The site on this bacterial NUDIX hydrolase poses a mixed chemical problem. Exposed tyrosines, a leucine and prolines form a nonpolar patch, while glutamates, lysines and the backbone of a strand lie around it. A binder has to cover the patch without stranding the polar groups nearby. All structures and effects described here came from computational prediction, not measurement.

Target sequence: MTNMKVAVDAVVFAYINKELNILLIERAFEPFKGKLSLAGGFINENETADQAVIRKLKEETNVKLNYLEQLFTFTDVDRDPRERIISIAYYALINPTNHNLEANIHAKDVNWYPVSKLEYLPIAFDHYKIINYGITRLKNKVIYEPIGFELLPKYFSMSDLYDLYCAILGNNLDRRNFIKKITSFGLLKKTKFKTKGHIGRRAQLFEFDQKKYEKLKLNGFKFDI

Starting 80-residue minibinder: MRYRSFSEKDLRSPSFRRAFLAAARRAGGDGDFPRRFDALADLFRDARNARQARSAARLFARFLNEFLRRHGIRRFRLAA

Here is the predicted structure of the unmutated complex.
Amino acid sequence: MTNMKVAVDAVVFAYINKELNILLIERAFEPFKGKLSLAGGFINENETADQAVIRKLKEETNVKLNYLEQLFTFTDVDRDPRERIISIAYYALINPTNHNLEANIHAKDVNWYPVSKLEYLPIAFDHYKIINYGITRLKNKVIYEPIGFELLPKYFSMSDLYDLYCAILGNNLDRRNFIKKITSFGLLKKTKFKTKGHIGRRAQLFEFDQKKYEKLKLNGFKFDI
Amino acid sequence: MRYRSFSEKDLRSPSFRRAFLAAARRAGGDGDFPRRFDALADLFRDARNARQARSAARLFARFLNEFLRRHGIRRFRLAA
Repeated sequence: MTNMKVAVDAVVFAYINKELNILLIERAFEPFKGKLSLAGGFINENETADQAVIRKLKEETNVKLNYLEQLFTFTDVDRDPRERIISIAYYALINPTNHNLEANIHAKDVNWYPVSKLEYLPIAFDHYKIINYGITRLKNKVIYEPIGFELLPKYFSMSDLYDLYCAILGNNLDRRNFIKKITSFGLLKKTKFKTKGHIGRRAQLFEFDQKKYEKLKLNGFKFDI
Repeated sequence: MRYRSFSEKDLRSPSFRRAFLAAARRAGGDGDFPRRFDALADLFRDARNARQARSAARLFARFLNEFLRRHGIRRFRLAA
């Protein structure tokens, strides 16, 4: 009988400076000392996988999650050189009303890294594979569910929303078609707020109507970008 | 071979970039080296605070030292 240990790992997304970013930790110890890893760790005897991932994120980053979902289970025999470890991976979305995201990180070795640079970064274990699963999942989900709004402040401009979807889906997204489609759902509430003044026109701010979405979904509405 | 420290001025320098690209060509080409160099340089340039800048500089320096070690380059000089 071989013992298999079970860990959790989290692909934590934030939208920062018009780019999708992932939270990574510089490893202090071998194996992979000095390389970047996902937040994660072993599941303790008296907790669920969900509880473990929330605990690890709080311990390492003090990050408040808006959205958390199980991603996939990674079971390659040699994924950890120390022992036989299975990872139940998650992905999470962080609301950038935490533009104090840097202040919420209390370890020197934890930072946000833009997805556009990950290919060139030294990623530990099989975590690059896990990240790619997370990115693919996010791309697919935002087409069919309004989870992209979890990456935005409560109040946002149409330009902010379009830029977010471009950051997730790619720059070939047609702006006019996107705006027509997203507004056709009737799920954006016009607010009394606008962007703060500078020279030129201030942009109207909107809010996503989560309650209306939930009611429409119960009646068969399909979000489809 | 000793782990080298690179100053922030070096990491921002066009002559520093040119020197490493020339070394990569002489070593028989690390085909992805220019893209990896520029990605790490951008990460360093785009850092939003001192903590991020230091982390980016460490990653960049490790990348450069691994390149030097992998190709047996014991002395490396910056042009000008």

The binder faced the site with helices 3 and 4 and the loop between them. Helix 3 lay along the target's Tyr120, Lys117 and Pro114, and the loop reached its Glu102. Helix 4 ran from the target's Asn111, across Tyr113, Leu36 and Pro122, to Glu26. Each variant was made from the working design, the best one so far, and compared with it.

## Variant 1

With Asp42Glu in helix 3 and Asn49Asp in the loop, predicted engagement of the target persisted essentially unchanged. The longer glutamate kept the salt bridge to the target's Lys117, while residue 49 gave up a marginal contact with Glu102. Elsewhere, the binder's Arg58 gained a salt bridge to the target's Asp109, and the binder's Gln52 lost its hydrogen bond to the target's Glu102. The starting sequence remained the working design.

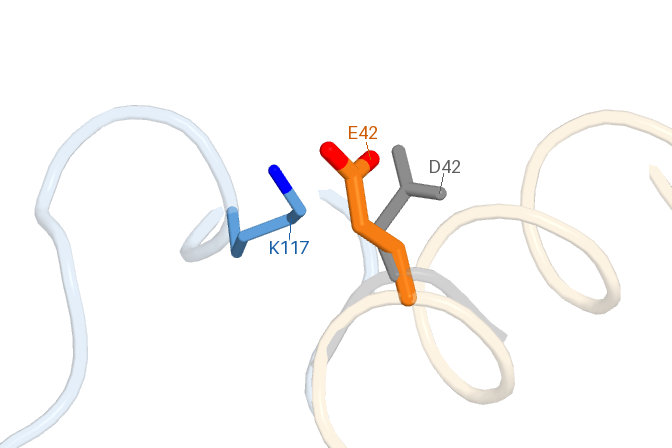
Asp42Glu beside the target's Lys117, with the old side chain gray, the new one orange and target residues blue. Only one of the repeated predictions is pictured each time, with dashes for its possible hydrogen bonds; a bond that most other predictions lack is treated as absent in the text.

## Variant 2

When Asp32Ala in helix 3 and Phe76Val in the tail were introduced, predicted binding stayed about the same, and neither was kept. Asp32 had only grazed the target's Tyr120, and neither new side chain made a lasting contact, so there was probably little to lose.

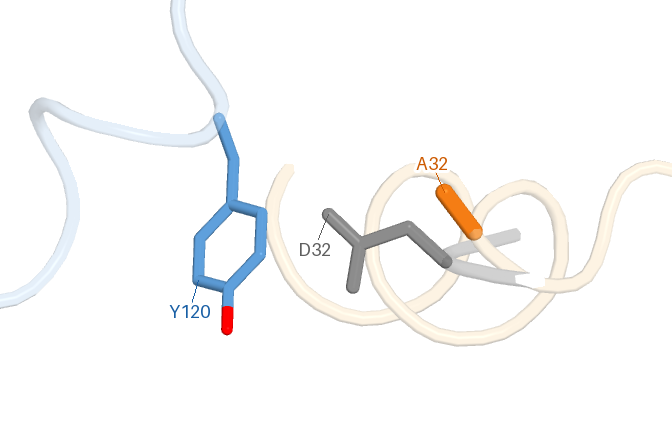
Asp32Ala near the target's Tyr120.

## Variant 3

In silico, Leu40Lys, Asp42Met, Asn49Gln and Arg51Met together lowered affinity sharply and were dropped. The variant could not be placed reliably, so its contacts are unknown. The likeliest casualty was Arg51 in helix 4, which had paired with the target's Glu102 and hydrogen-bonded to Asn111 and the Val110 backbone. Methionine offers length without that polar chemistry, though the other mutations may have contributed.

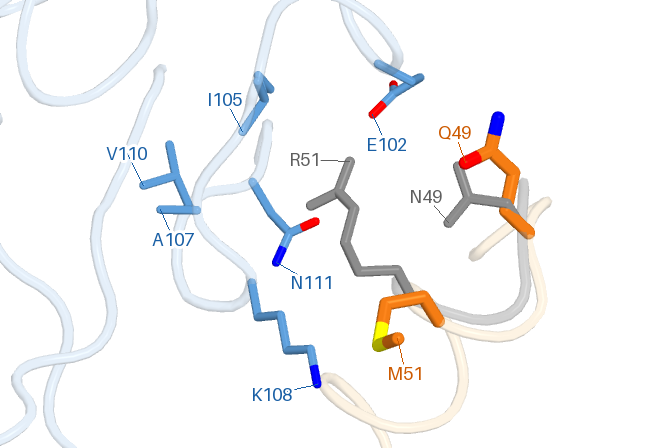
Arg51Met and Asn49Gln, overlaid on the working design's pose, near target residues Glu102, Val110 and Asn111.

## Variant 4

Engagement by the Arg36Trp, Asp42Tyr, Arg48Glu and Arg62Thr variant was predicted to wane greatly, and it was discarded. No dependable binding mode emerged. The mutations removed the side chains that had formed salt bridges with the target's Lys117, Glu102 and Glu26. A glutamate at loop position 48 would also be expected to repel the target's Glu102.

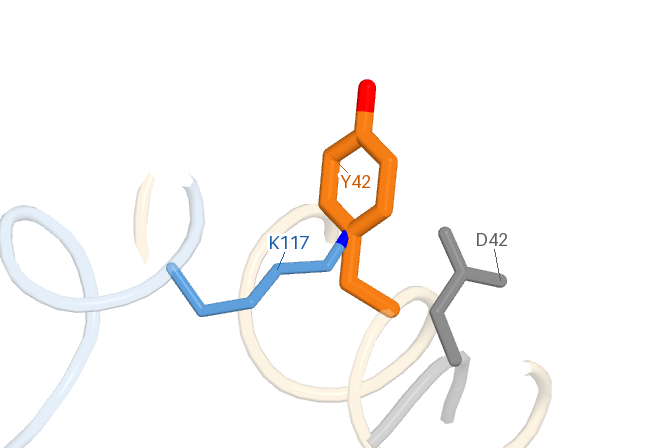
Asp42Tyr, overlaid on the working design's pose, beside the target's Lys117.

## Variant 5

When Leu40Asn, Arg48Gln, Arg51Leu and Arg58Asn were introduced, predicted binding was severely weakened, and the set was rejected. Arg48 and Arg51 had paired with the target's Glu102, and Arg58 in helix 4 with its Glu26. Neutral replacements may have left those acids uncompensated, but the placement was too uncertain to tell.

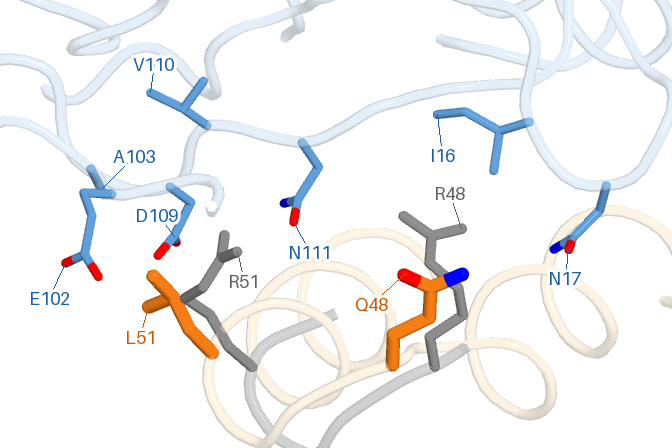
Arg51Leu and Arg48Gln near target residues Asn17, Glu102 and Asn111.

## Variant 6

Asp42Asn, Gln52Phe, Leu59Thr and Arg62His lowered computed affinity steeply, and none was retained. Leu59 in helix 4 had nestled among the target's Leu36, Tyr113 and Pro122, where a smaller, partly polar threonine would probably fit poorly. Phenylalanine also could not reproduce the hydrogen bond from Gln52 to the target's Glu102. Without a trustworthy complex, these remained inferences.

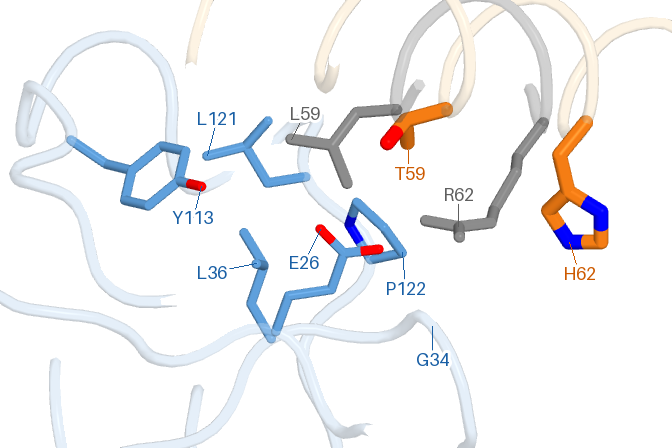
Leu59Thr and Arg62His, overlaid on the working design's pose, near target residues Glu26, Leu36, Tyr113 and Pro122.

## Variant 7

With Ala39Phe, Asp42Val, Leu43Ile and Arg62Met, modelled engagement fell drastically, and the working design stood. No settled orientation was found. In helix 3, Ala39 had rested against the target's Tyr120, and Leu43 against its Tyr113 and Pro114. A phenyl ring may have crowded that face, and the β-branched valine and isoleucine are less comfortable in a helix.

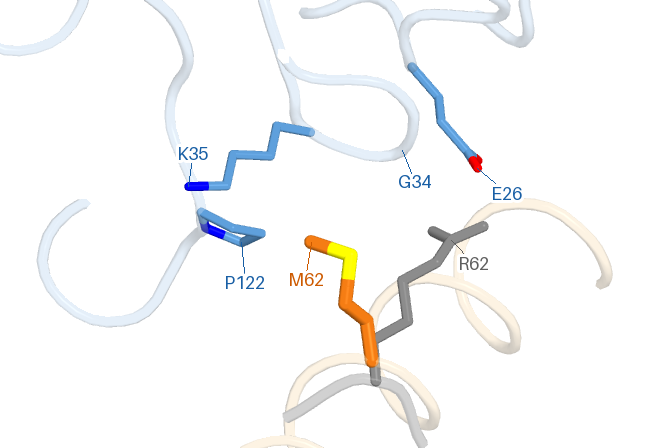
Arg62Met near the target's Glu26, Gly34 and Pro122.

## Variant 8

When Glu8Pro in helix 1 and Leu21Arg in helix 2 were introduced, predicted binding was left essentially unchanged. Neither position held a steady contact with the target before or after, which probably explains why such large chemical changes mattered so little. Neither was carried forward.

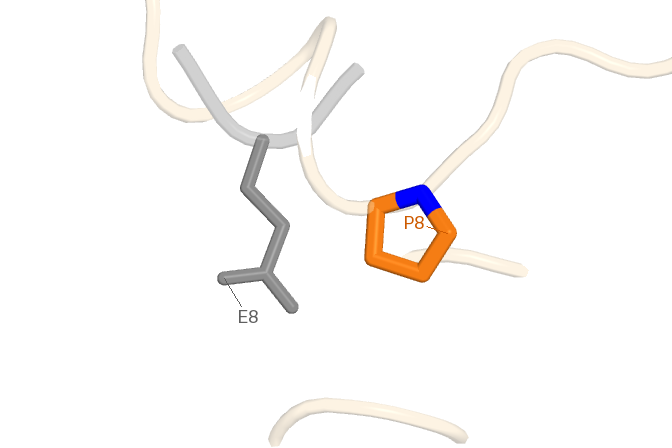
Glu8Pro, with no target residue close enough to draw.

## Variant 9

In silico, Arg48Asn in the loop and Ser55Thr in helix 4 lowered affinity, and both were set aside. Asn48 hydrogen-bonded to the target's Asn17 and still touched Glu102, but the salt bridge was gone. Thr55 preserved the serine's hydrogen bond to the target's Asn111, while the binder's Leu59 slipped off the target's Tyr113. Either the lost charge or the looser packing could have been responsible.

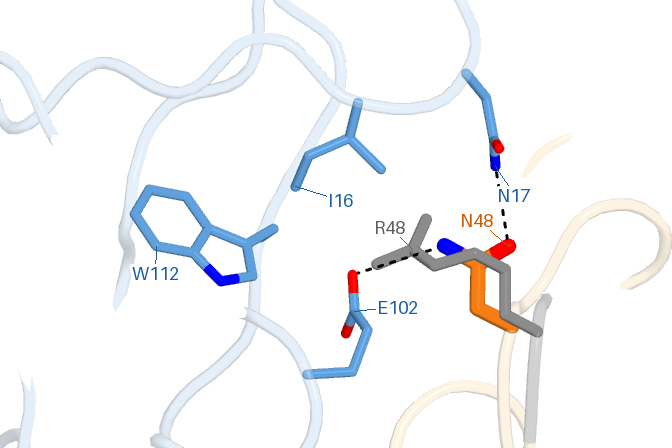
Arg48Asn among target residues Ile16, Asn17, Glu102 and Trp112.

## Variant 10

Engagement by the Arg48Lys and Arg51Ile variant was predicted to drop steeply, and it was not kept. Lys48 retained the charge but lay against the target's Glu102 without a salt bridge. Ile51 merely brushed the target's Ala107 and Lys108, forfeiting all of the arginine's polar bonds, and the binder's Gln52 also released the target's Glu102. This region appeared to need the reach and multiple hydrogen-bond donors of arginine.

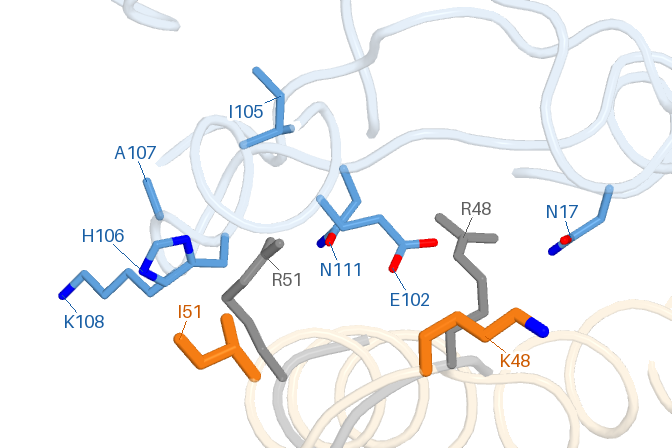
Arg51Ile and Arg48Lys near target residues Glu102, Ala107, Lys108 and Asn111.

## Variant 11

When Asp32Glu, Arg48His, Ser55Leu and Arg62Lys were introduced, predicted binding was weakened, and the variant was dropped. The binder shifted on the target. His48 left the target's Glu102 for Trp112, Leu55 traded the bond to Asn111 for contact with Leu36 and Tyr113, and Lys62 held nothing steadily. Helix 3 lost some contacts, including that between the binder's Arg35 and the target's Tyr120. The new contacts apparently did not repay these losses.

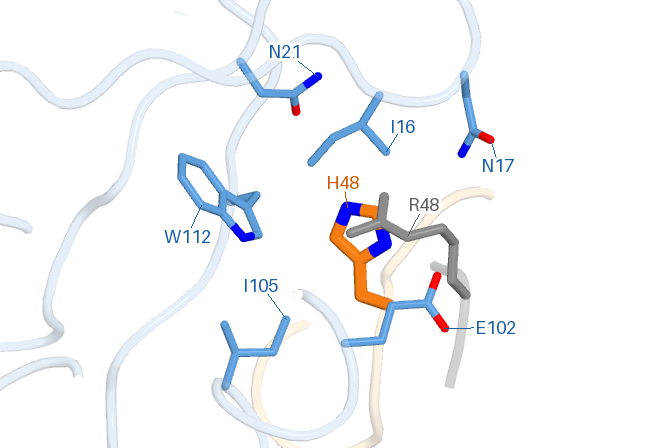
Arg48His near the target's Asn17, Glu102 and Trp112.

## Variant 12

Arg35Tyr and Leu43Gly, both in helix 3, greatly reduced computed affinity and were rejected. No credible complex remained to inspect. Arg35 had leaned on the target's Tyr120, and Leu43 had covered its Tyr113 and Pro114. Glycine removes that cover and tends to loosen a helix, making it the stronger suspect, although it was not tested alone.

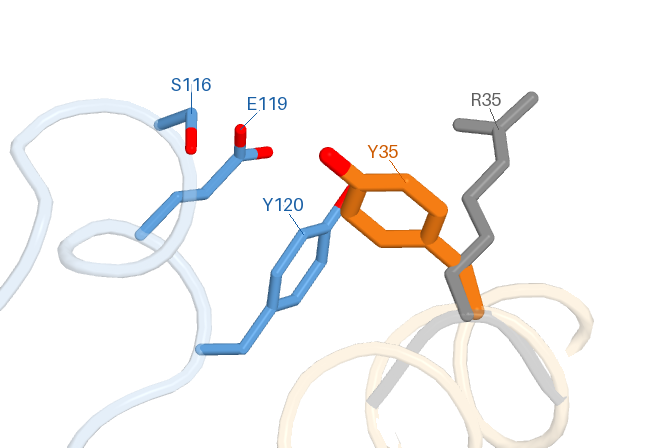
Arg35Tyr, overlaid on the working design's pose, near the target's Ser116, Glu119 and Tyr120.

## Variant 13

With Ala39Leu, Arg48Trp, Gln52Lys and Arg62Lys, predicted engagement waned severely, and the working design was unchanged. The binder's position became uncertain. As in variant 7, a larger residue at 39 may have crowded the target's Tyr120, while Trp48 could not supply the arginine's salt bridge to the target's Glu102.

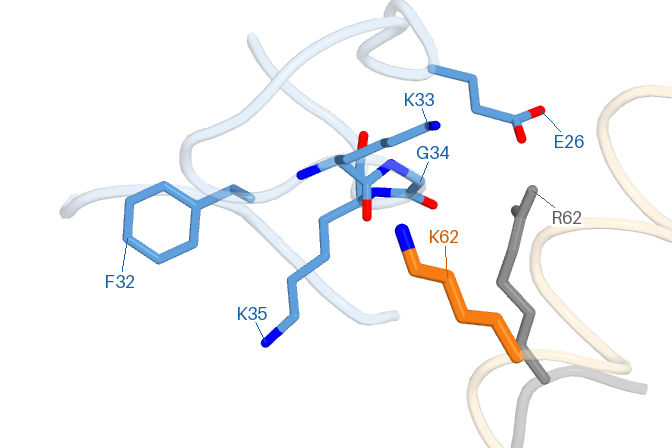
Arg62Lys, overlaid on the working design's pose, near the target's Glu26, Phe32 and Gly34.

## Variant 14

When Arg36Leu, Ala39Thr, Ser55Glu and Arg58Asn were introduced, predicted binding was greatly weakened, and all were discarded. The first two altered side chains lying against the target's Tyr120. The others made helix 4 more negative and removed Arg58 as a partner for the target's Glu26. Any of these could have mattered, and the unreliable placement did not distinguish them.

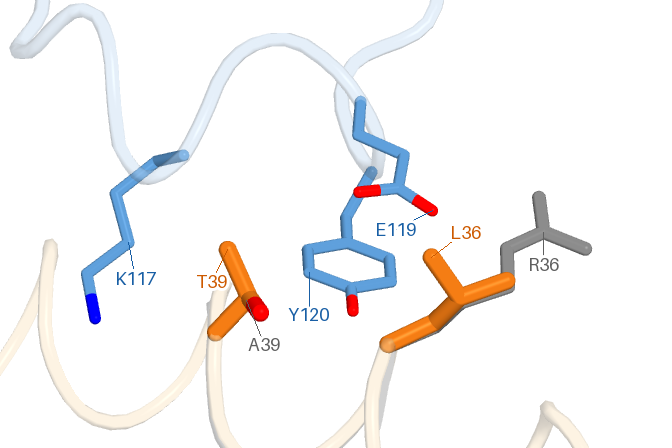
Arg36Leu and Ala39Thr, overlaid on the working design's pose, near the target's Lys117, Glu119 and Tyr120.

## Variant 15

In silico, Arg35Ile, Asn49Arg, Gln52Leu and Arg62Leu lowered affinity markedly, leaving no convincing binding mode, and none was adopted. Nonpolar side chains had replaced the partners of the target's Tyr120, Glu102 and Glu26, at binder positions 35, 52 and 62 respectively. Extra hydrophobicity seemed a poor trade across these partly polar surfaces.

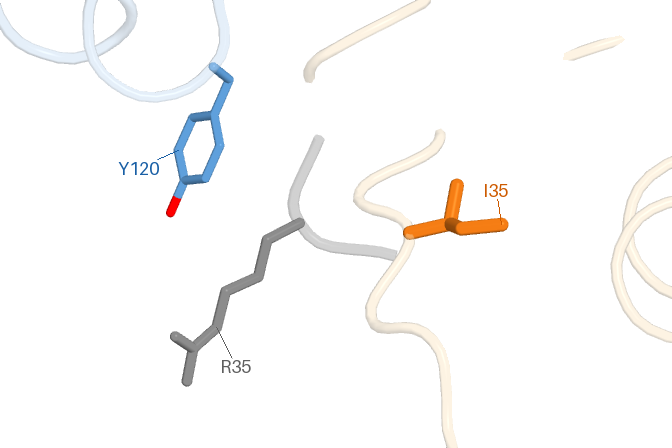
Arg35Ile, overlaid on the working design's pose, beside the target's Tyr120.

## Variant 16

Engagement by the Arg2Ser, Asn49Asp, Ser55Ala and Ala56Arg variant was predicted to intensify, and it became the working design. In helix 4, Ala56 had made no steady contact, but Arg56 reached the backbone of the target's Trp112 and hydrogen-bonded to it. Ala55 gave up the bond to the target's Asn111 and only skimmed the surface. Ser2 and Asp49 had no lasting partners.

The new backbone bond was the most plausible source of the gain, perhaps helped by alanine's preference for helices, but no mutation was isolated. The gain came despite the binder's Asp42 losing its salt bridge to the target's Lys117, and the binder's Leu43 leaving the target's Tyr113.

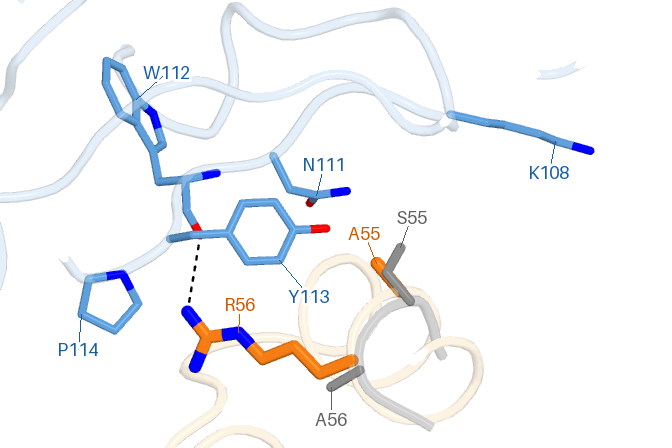
Ser55Ala and Ala56Arg facing target residues Asn111, Trp112, Tyr113 and Pro114.

## Variant 17

When Ala39Tyr and Arg62Leu were introduced into this working design, predicted binding fell heavily, and neither was kept. The complex was again poorly defined. Leucine could not reproduce the bonds from Arg62 in helix 4 to the target's Glu26 and Gly34 backbone. Tyrosine at 39, meanwhile, fitted the recurring suspicion that added bulk crowds the target's Tyr120.

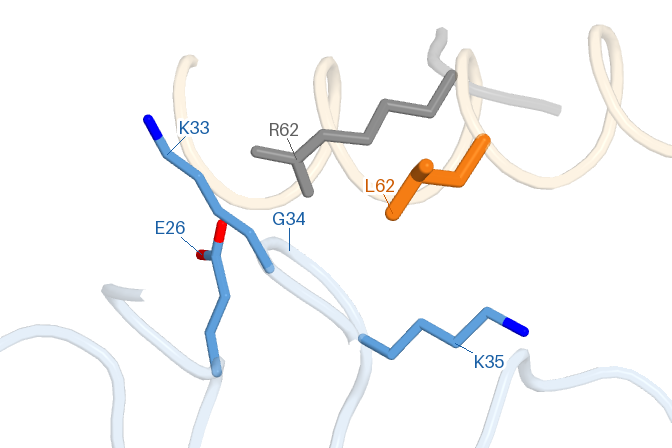
Arg62Leu near the target's Glu26, Lys33, Gly34 and Lys35.

## Variant 18

Leu59Ile and Arg62Ala, both in helix 4, raised computed affinity and were carried forward. Ile59 kept the leucine's contacts with the target's Leu36, Tyr113 and Pro122. Ala62 surrendered the bonds to the target's Glu26 and Gly34, while the binder's Leu40 settled against the target's Tyr120. Slightly better seating is possible, but the contacts do not fully explain the gain. Arg62 was dispensable here, so its loss alone is an unconvincing explanation for the earlier setbacks.

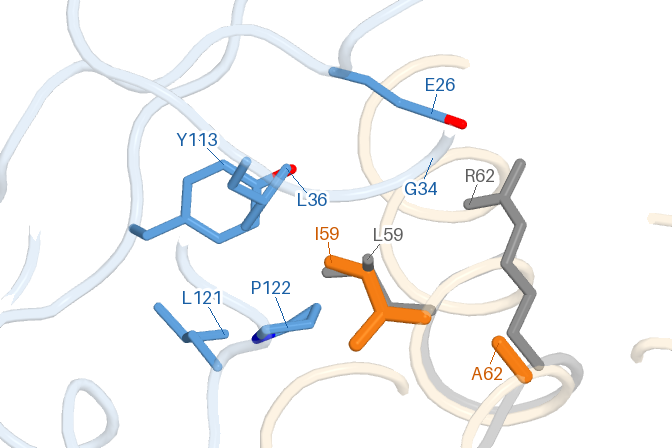
Leu59Ile and Arg62Ala near target residues Glu26, Leu36, Tyr113 and Pro122.

## What the target asks of a binder

Variant 18 was the best design overall, with a confidently modelled interface and far better predicted binding than the start. It carried Arg2Ser, Asn49Asp, Ser55Ala, Ala56Arg, Leu59Ile and Arg62Ala.

Final sequence: MSYRSFSEKDLRSPSFRRAFLAAARRAGGDGDFPRRFDALADLFRDARDARQARARARIFAAFLNEFLRRHGIRRFRLAA

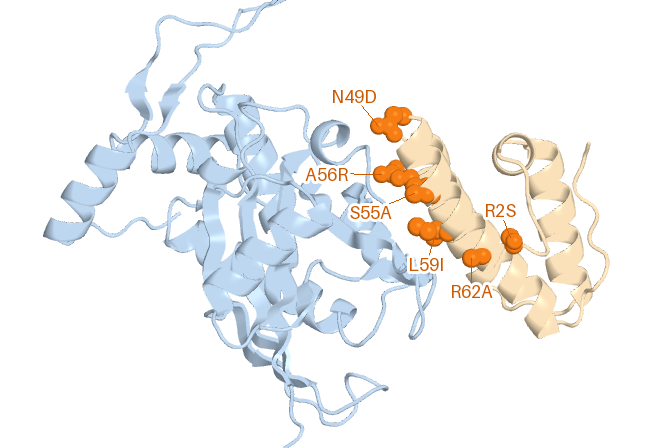
The final complex, with the target pale blue, the binder pale orange and side chains that differ from the start as orange spheres.

The predictions favored a close-fitting nonpolar center. The binder's Arg35, Arg36, Ala39 and Leu40 surrounded the target's Tyr120, with Arg35 also bridging to the target's Glu119. The binder's Leu43 covered the target's Pro114 and Lys117. Position 59 suited a branched aliphatic side chain against the target's Leu36, Tyr113 and Pro122.

Around that center, they favored arginines. Arg51 bonded to the target's Asn111 and the backbone of Lys108 and Val110, Arg56 to the backbone of its Trp112, and Arg58 to its Glu26. Arg48 lay against the target's Asn17 and Glu102, though no longer in a salt bridge. Alanine sufficed at binder positions 55 and 62, and the salt bridge from Asp42 was expendable. The binder's Asp49 ended near the like charge of the target's Glu102, so it is a doubtful feature to copy.

Since mutations always came in groups, the cautions rest on recurring patterns. The predictions disfavored enlarging Ala39, replacing Leu43, putting anything larger than serine at 55, and removing the arginines at 35, 36, 48, 51 or 58.